The target is the bacterial large ribosomal subunit protein bL17: MRHRNTTKTLGRSKSAREAVLRDLATSIVVYEKIKTTEVKAKTVCPIVEKLITKAKAGDLTARRQLLSYFATEQPVNKLMEVLGPRYKSRNGGYTRIVKIGPRLGDGAPVVQIELV

The starting nanobody, numbered sequentially along its chain, is: QVQLVETGGGLVQPGGSLRLSCTASGFDFRFSDMNWVRQAPGKGLEWLSGIHAYMGKTYYADSVKGRFTISRDNAKNTLYLQMNSLQPDDTAVYFCAKSEGYDADSPNPFGPLAYWGQGTQVTVSS

Here is the predicted structure of the unmutated complex.
């Protein structure tokens, strides 16, 4: 039995998927307007909304939770210093998805994710 | 409200150097991708260089790679272009431009150049 390789392959697949979503969430937080596929957008938008909700608390606990999610400090700084204060009086609905259309090649539906 | 003001242009002899500056206001410079573009007399716009907000990665057009260096100082809200080994065909108006958005599927990772400065003239002449 190749237990080590089977576990690593499964973990790599989950880790690779989590890394893709983390990178996309980072891009949304930093750039606020991101083009991507509709499937990825529908998956990542709830994650970004939870991250913004955490940032609104504005305390050290919130910062620590955000640091545990991101690979770098820059999106955490943006969330704590800019986005949290921006959405202080808004409860949810921080993202929207705008349809663009199918992309060349495989025809996947492309959308733009925007922070409102 | 977004404002970009370029300075540092002027007359320089071939082989010379100039450093352009672009002072930004009306947005959070720390989280914006920034670019340099030029327009030579009677020609179209030529993208030269860009720098990401995230991780500070830099990109260059082949025409300037090795001679020009883009950098940013977020504390001063200022973008720089160091131009070395200037030649007469570098004569142009140089613009600072702010990207809008990000396209993860594009081979060029910069979004559209939505905001532009007024430009600064660089003339390379004997």
């Amino acid at each position: 039995m190749r237990h080590r390789n089977t576990t690593k392959t499964l973990g790599r697949s989950k880790s690779a998927r989590e890394a893709v979503l983390r990178d996309l969430a980072t891009s949304i937080v930093v750039y606020e307007k991101i083009k991507t596929t509709e499937v990825k957008a529908k998956t990542v938008c709830p994650i970004v909304e939870k991250l913004i909700t955490k940032a609104k608390a504005g305390d050290l606990t919130a910062r620590r939770q955000l640091l545990s999610y991101f690979a770098t400090e820059q999106p955490v700084n943006k969330l704590m210093e800019v986005l949290g204060p921006r959405y202080k009086s808004r409860n949810g609905g921080y993202t929207r998805i705008v349809k663009i259309g199918p992309r060349l090649g495989d025809g996947a539906p492309v959308v733009q994710i925007e922070l409102v | 409200q977004v404002q970009l003001v370029e300075t540092g242009g002027g007359l320089v002899q071939p082989g010379g150097s100039l450093r352009l500056s672009c002072t930004a206001s009306g947005f959070d410079f720390r989280f914006s991708d920034m670019n340099w573009v030029r327009q030579a007399p009677g020609k179209g716009l030529e993208w030269l260089s860009g720098i990401h907000a995230y991780m500070g990665k830099t990109y260059y057009a082949d025409s300037v790679k090795g001679r020009f260096t883009i950098s940013r100082d977020n504390a001063k809200n200022t973008l720089y272009l160091q131009m070395n080994s200037l030649q007469p065909d570098d004569t142009a108006v140089y613009f600072c431009a702010k990207s809008e958005g990000y396209d993860a599927d594009s081979p060029n990772p910069f979004g559209p150049l939505a905001y532009w400065g007024q430009g600064t003239q660089v003339t390379v002449s004997s």

All structures, and all verdicts on whether a mutation helps, harms or leaves binding alone, are computed rather than measured.

What does M55G do in the binder's CDR2? Predicted binding is reduced. M55 only grazes target T72 and Q74, and glycine keeps just the light touch on Q74. So little contact is lost that added loop flexibility may be part of the cost.

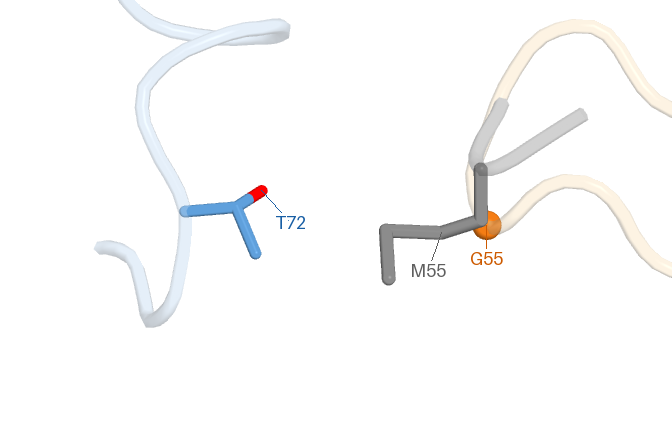
M55G beside target T72, with the old side chain in gray, the new residue in orange and the target in blue. The close-ups each come from a single predicted structure, whose polar contacts are dashed; some don't hold up in repeat predictions, and the text doesn't count them.

How does the nearby A53V fare? It is predicted to destabilize the complex. Valine packs against target Y31 but loses alanine's backbone hydrogen bond to target Q74. Binder F31 also stops packing on Q74, and binder Y54 loses its hold on target Y31, suggesting that the branched side chain crowds its neighbours.

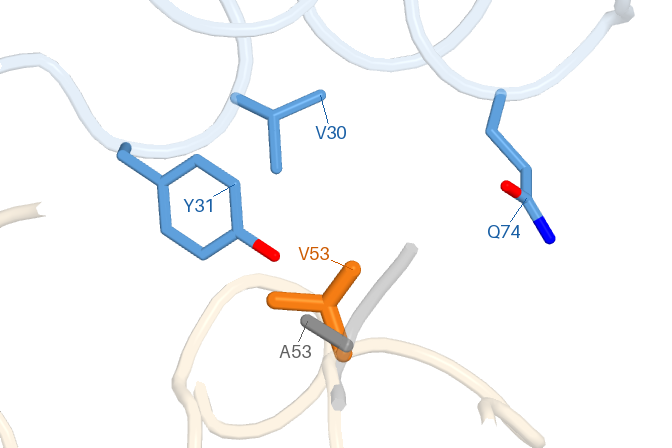
A53V with target V30, Y31 and Q74.

What follows from R30K in CDR1? The variant is far less likely to bind, by the model. R30 forms a salt bridge with target E81, whereas the lysine variant cannot be placed reliably on the target. The charge is the same, so arginine's reach and broad guanidinium group probably matter.

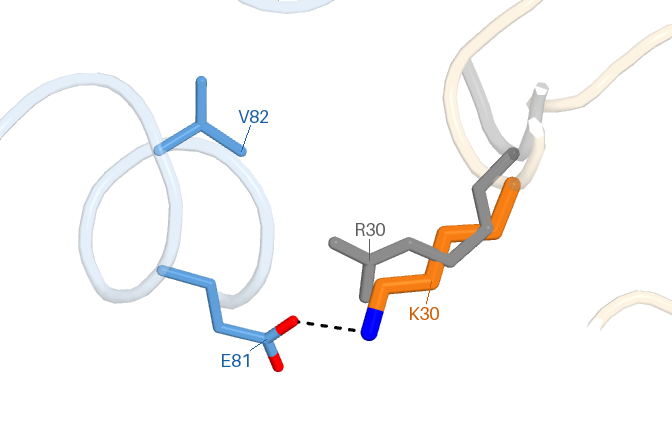
R30K with target E81 and V82.

What is the effect of Y54G in CDR2? It reduces predicted binding. Y54 lies against target T26, V30, Y31, T72 and Q74, with a hydrogen bond to T72 and a backbone hydrogen bond to Y31. Glycine merely brushes Q74, presumably leaving bare the surface that the ring covers.

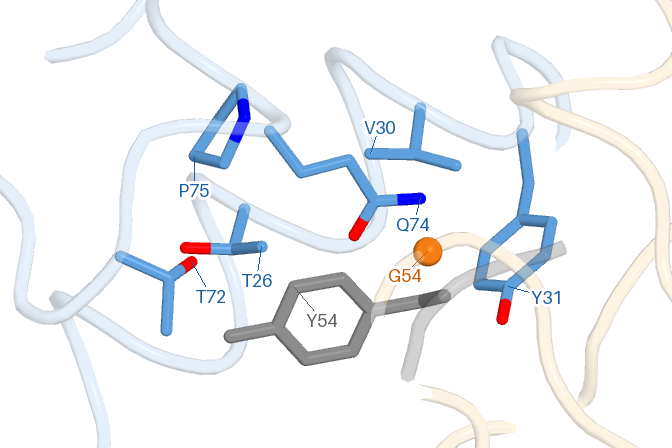
Y54G with target T26, V30, Y31, T72 and Q74.

How does E100D in CDR3 compare? Predicted binding is improved, and this variant becomes the working design. Aspartate keeps glutamate's salt bridge to target K33 and also packs against that lysine. The shorter, less flexible side chain may hold the charge pair more snugly.

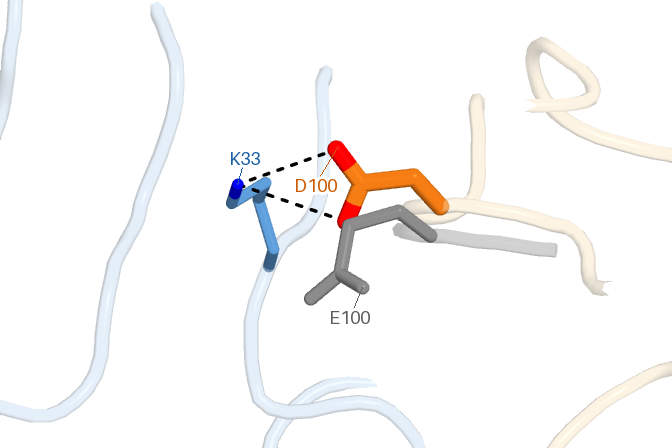
E100D with target K33.

What happens with A53L in CDR2? It is predicted to destabilize the complex severely. In the working design, A53 rests against target Y31 and makes a backbone hydrogen bond to target Q74. Leucine only packs on Q74, and binder Y54 loses its hydrogen bonds to target Y31 and T72, although binder D105 gains packing on target T36. Together with valine, this suggests that position 53 has little spare room.

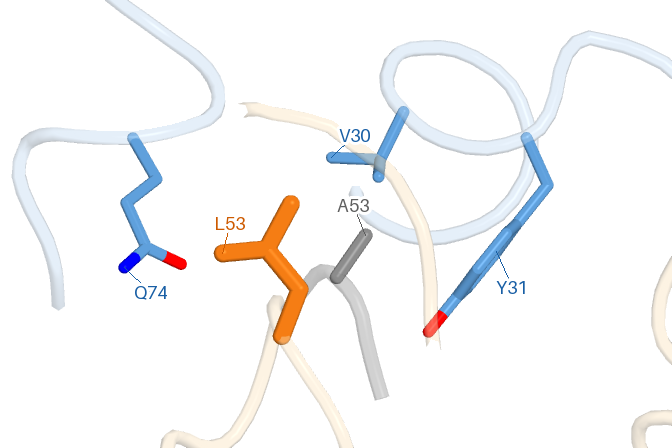
A53L with target V30, Y31 and Q74.

Does D33Y in CDR1 help or hurt? By the model, it makes the nanobody less likely to bind. D33 packs against target Y31 and hydrogen-bonds to it, while tyrosine keeps only the packing. Binder H52 and A53 gain hydrogen bonds to that target residue, but binder Y54 loses its own, along with its contacts to target T72. The ring appears to force a less favorable arrangement.

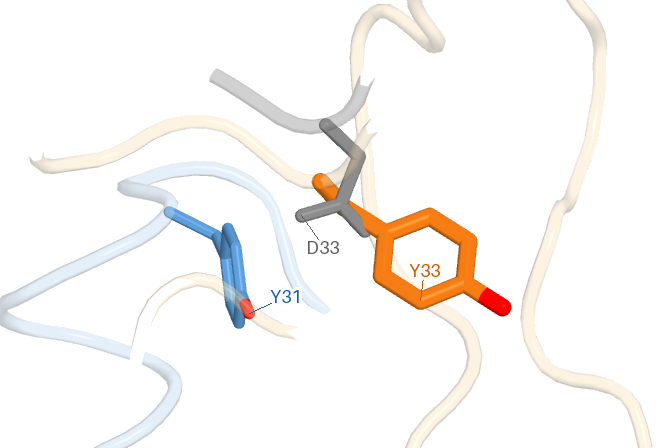
D33Y with target Y31.

What does Y102I do in CDR3? Predicted binding is reduced. Y102 packs against target S27, Y31 and I34, and its backbone pairs with the target strand at K33 and K35. Isoleucine keeps all but the S27 contact, probably for lack of reach. Binder Y54 also loses its T72 contacts, and its backbone hydrogen bond moves from target Y31 to Q74.

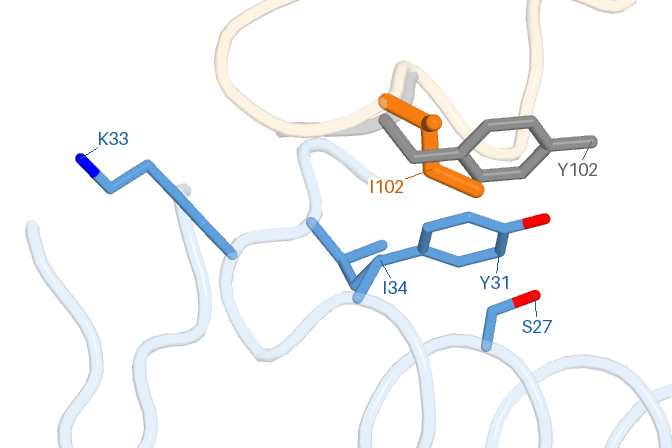
Y102I with target S27, Y31, K33 and I34.

And Y102L, at the same position? This too is predicted to destabilize the complex. Leucine preserves the strand pairing and the packing on target Y31 and I34, yet misses S27. With no contacts changing elsewhere, this trial points more directly to the value of tyrosine's long aromatic side chain.

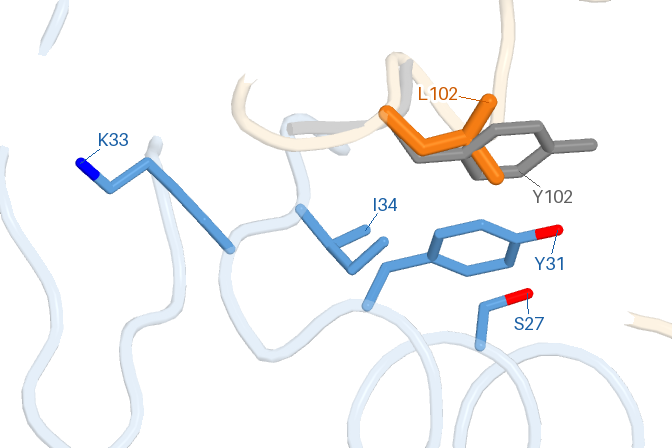
Y102L with target S27, Y31, K33 and I34.

How does Y102E turn out? Predicted binding is sharply reduced. No dependable bound structure emerges, so the new contacts are unknown. A likely explanation is that a carboxylate is costly to bury against target Y31 and I34, where isoleucine and leucine at least supply nonpolar surface.

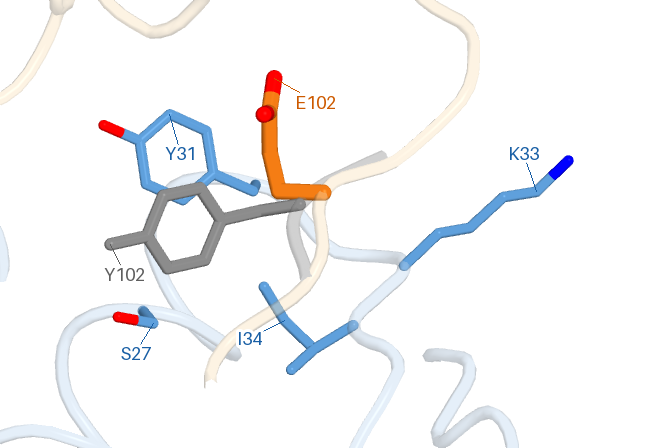
Y102E with target S27, Y31, K33 and I34.

What comes of D33W in CDR1? The model finds this variant much less likely to bind. Tryptophan packs against target Y31 without aspartate's hydrogen bond, while binder A53 gains a backbone hydrogen bond to that residue. As with D33Y, a bulky ring seems a poor substitute for a small acceptor, though the contacts do not explain the size of the loss.

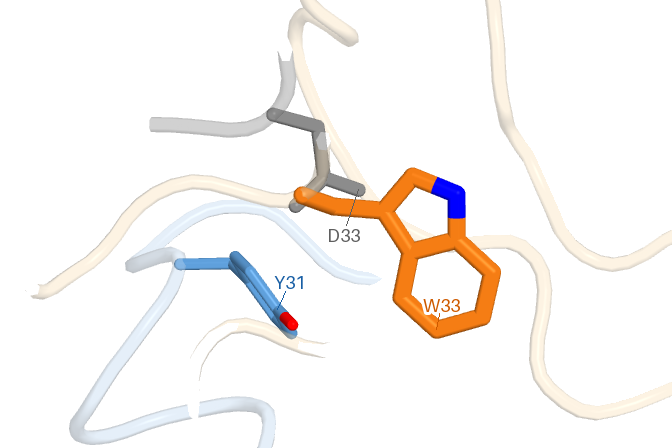
D33W with target Y31.

How does F31Y in the binder's CDR1 fare? It is predicted to stabilize the complex and joins E100D in the working design. The ring packs against target V30 and K78 both before and after, so the contacts do not account for the gain. The added hydroxyl may suit the partly polar surroundings of the lysine.

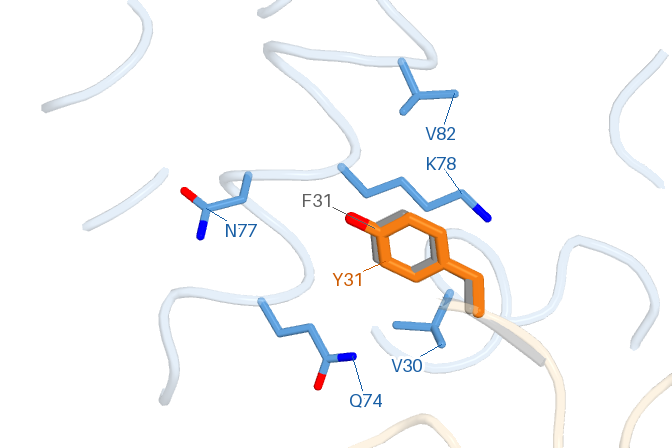
F31Y with target V30, Q74, N77, K78 and V82.

What is the effect of S106G in CDR3? Predicted binding is essentially unchanged, and the working design keeps serine. Neither residue makes a lasting contact with the target, which may explain the indifference. Binder D105 gains packing on target T36, without evident benefit.

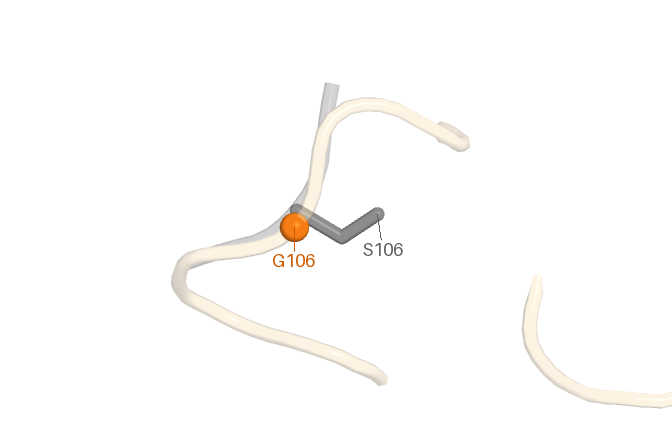
S106G, with no target residue near enough to be drawn.

What happens with Y31E in the binder? It is predicted to destabilize the complex greatly. The tyrosine rests on target V30 and K78, whereas the glutamate variant yields no trustworthy placement. An acid could in principle pair with K78, but this site appears to need a ring against the valine and the lysine's hydrocarbon stem.

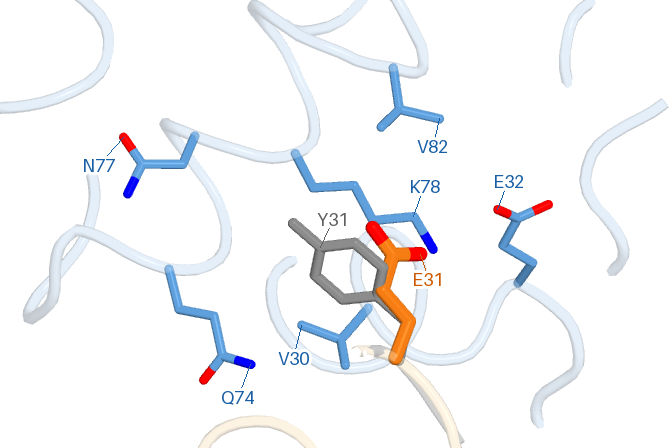
Binder Y31E laid onto the earlier design's pose, with target V30, E32, Q74 and K78.

What does D100Q do in CDR3? The nanobody becomes less likely to bind, by the model. Aspartate's salt bridge and packing with target K33 give way to a glancing touch. Both acids tried here form the bridge and neutral glutamine cannot, so the negative charge seems important.

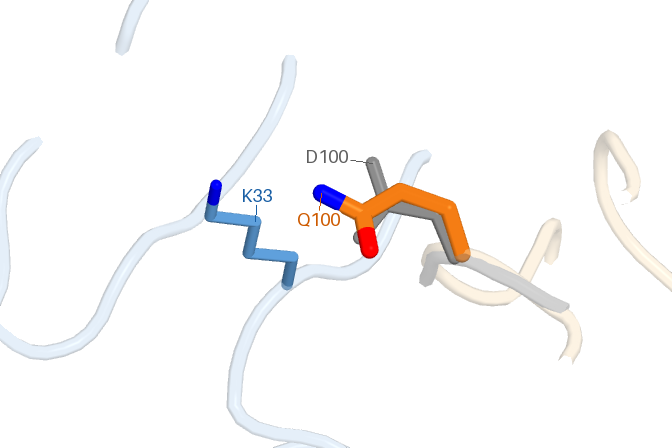
D100Q with target K33.

How does H52L in CDR2 compare? It improves predicted binding and is carried into the working design. Histidine and leucine each only skim target Y31, so the contacts leave the result unexplained. A nonpolar side chain might settle the loop better beside binder A53 and Y54.

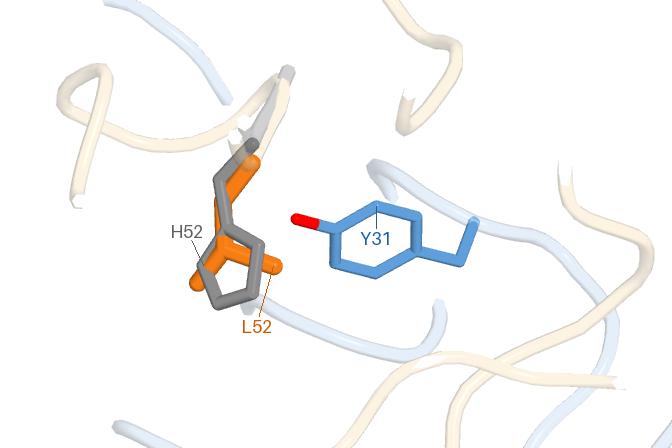
H52L with target Y31.

The best design overall is F31Y/H52L/E100D, with a confidently modelled interface and predicted binding far better than that of the start: QVQLVETGGGLVQPGGSLRLSCTASGFDFRYSDMNWVRQAPGKGLEWLSGILAYMGKTYYADSVKGRFTISRDNAKNTLYLQMNSLQPDDTAVYFCAKSDGYDADSPNPFGPLAYWGQGTQVTVSS

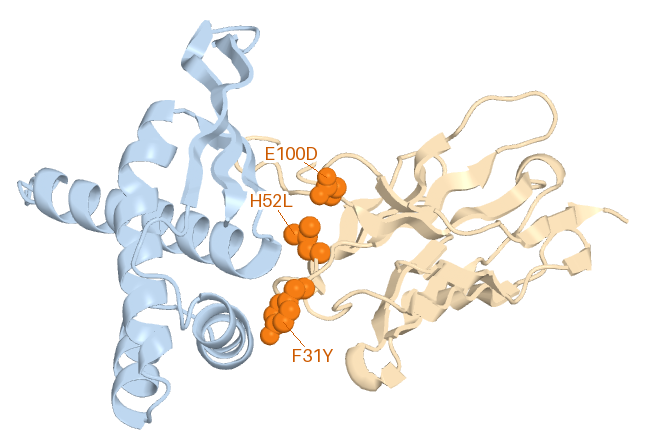
The whole final complex, with the target in pale blue, the binder in pale orange and the side chains that differ from the start as orange spheres.

Against bL17, the predictions favor aromatic side chains at binder positions 31, 54 and 102, with tyrosine the best tried at each. Binder Y31 covers target V30, Q74 and K78, and Y54 spans target T26, Y31, T72 and Q74. Y102 reaches target S27, Y31 and I34 while its backbone pairs with the strand.

Around these rings, the model prefers particular polar partners: arginine at 30 for target E81, aspartate at 33 for target Y31, and aspartate at 100 for target K33. Binder D103, A104 and D105 extend the interface along target K35 to T37, with D105 forming salt bridges to K40 and R103, although no trial varies them. In CDR2, leucine at 52, a small alanine at 53 and methionine at 55 are favored, while position 106 in CDR3 accepts serine or glycine.

The predictions argue against extra bulk at 33 or 53, glycine at 54 or 55, an aliphatic side chain at 102, glutamate at 31 or 102, and loss of the charge at 100. Even a swap that keeps the charge needs checking, since aspartate for glutamate at 100 improves predicted binding while lysine for arginine at 30 greatly reduces it.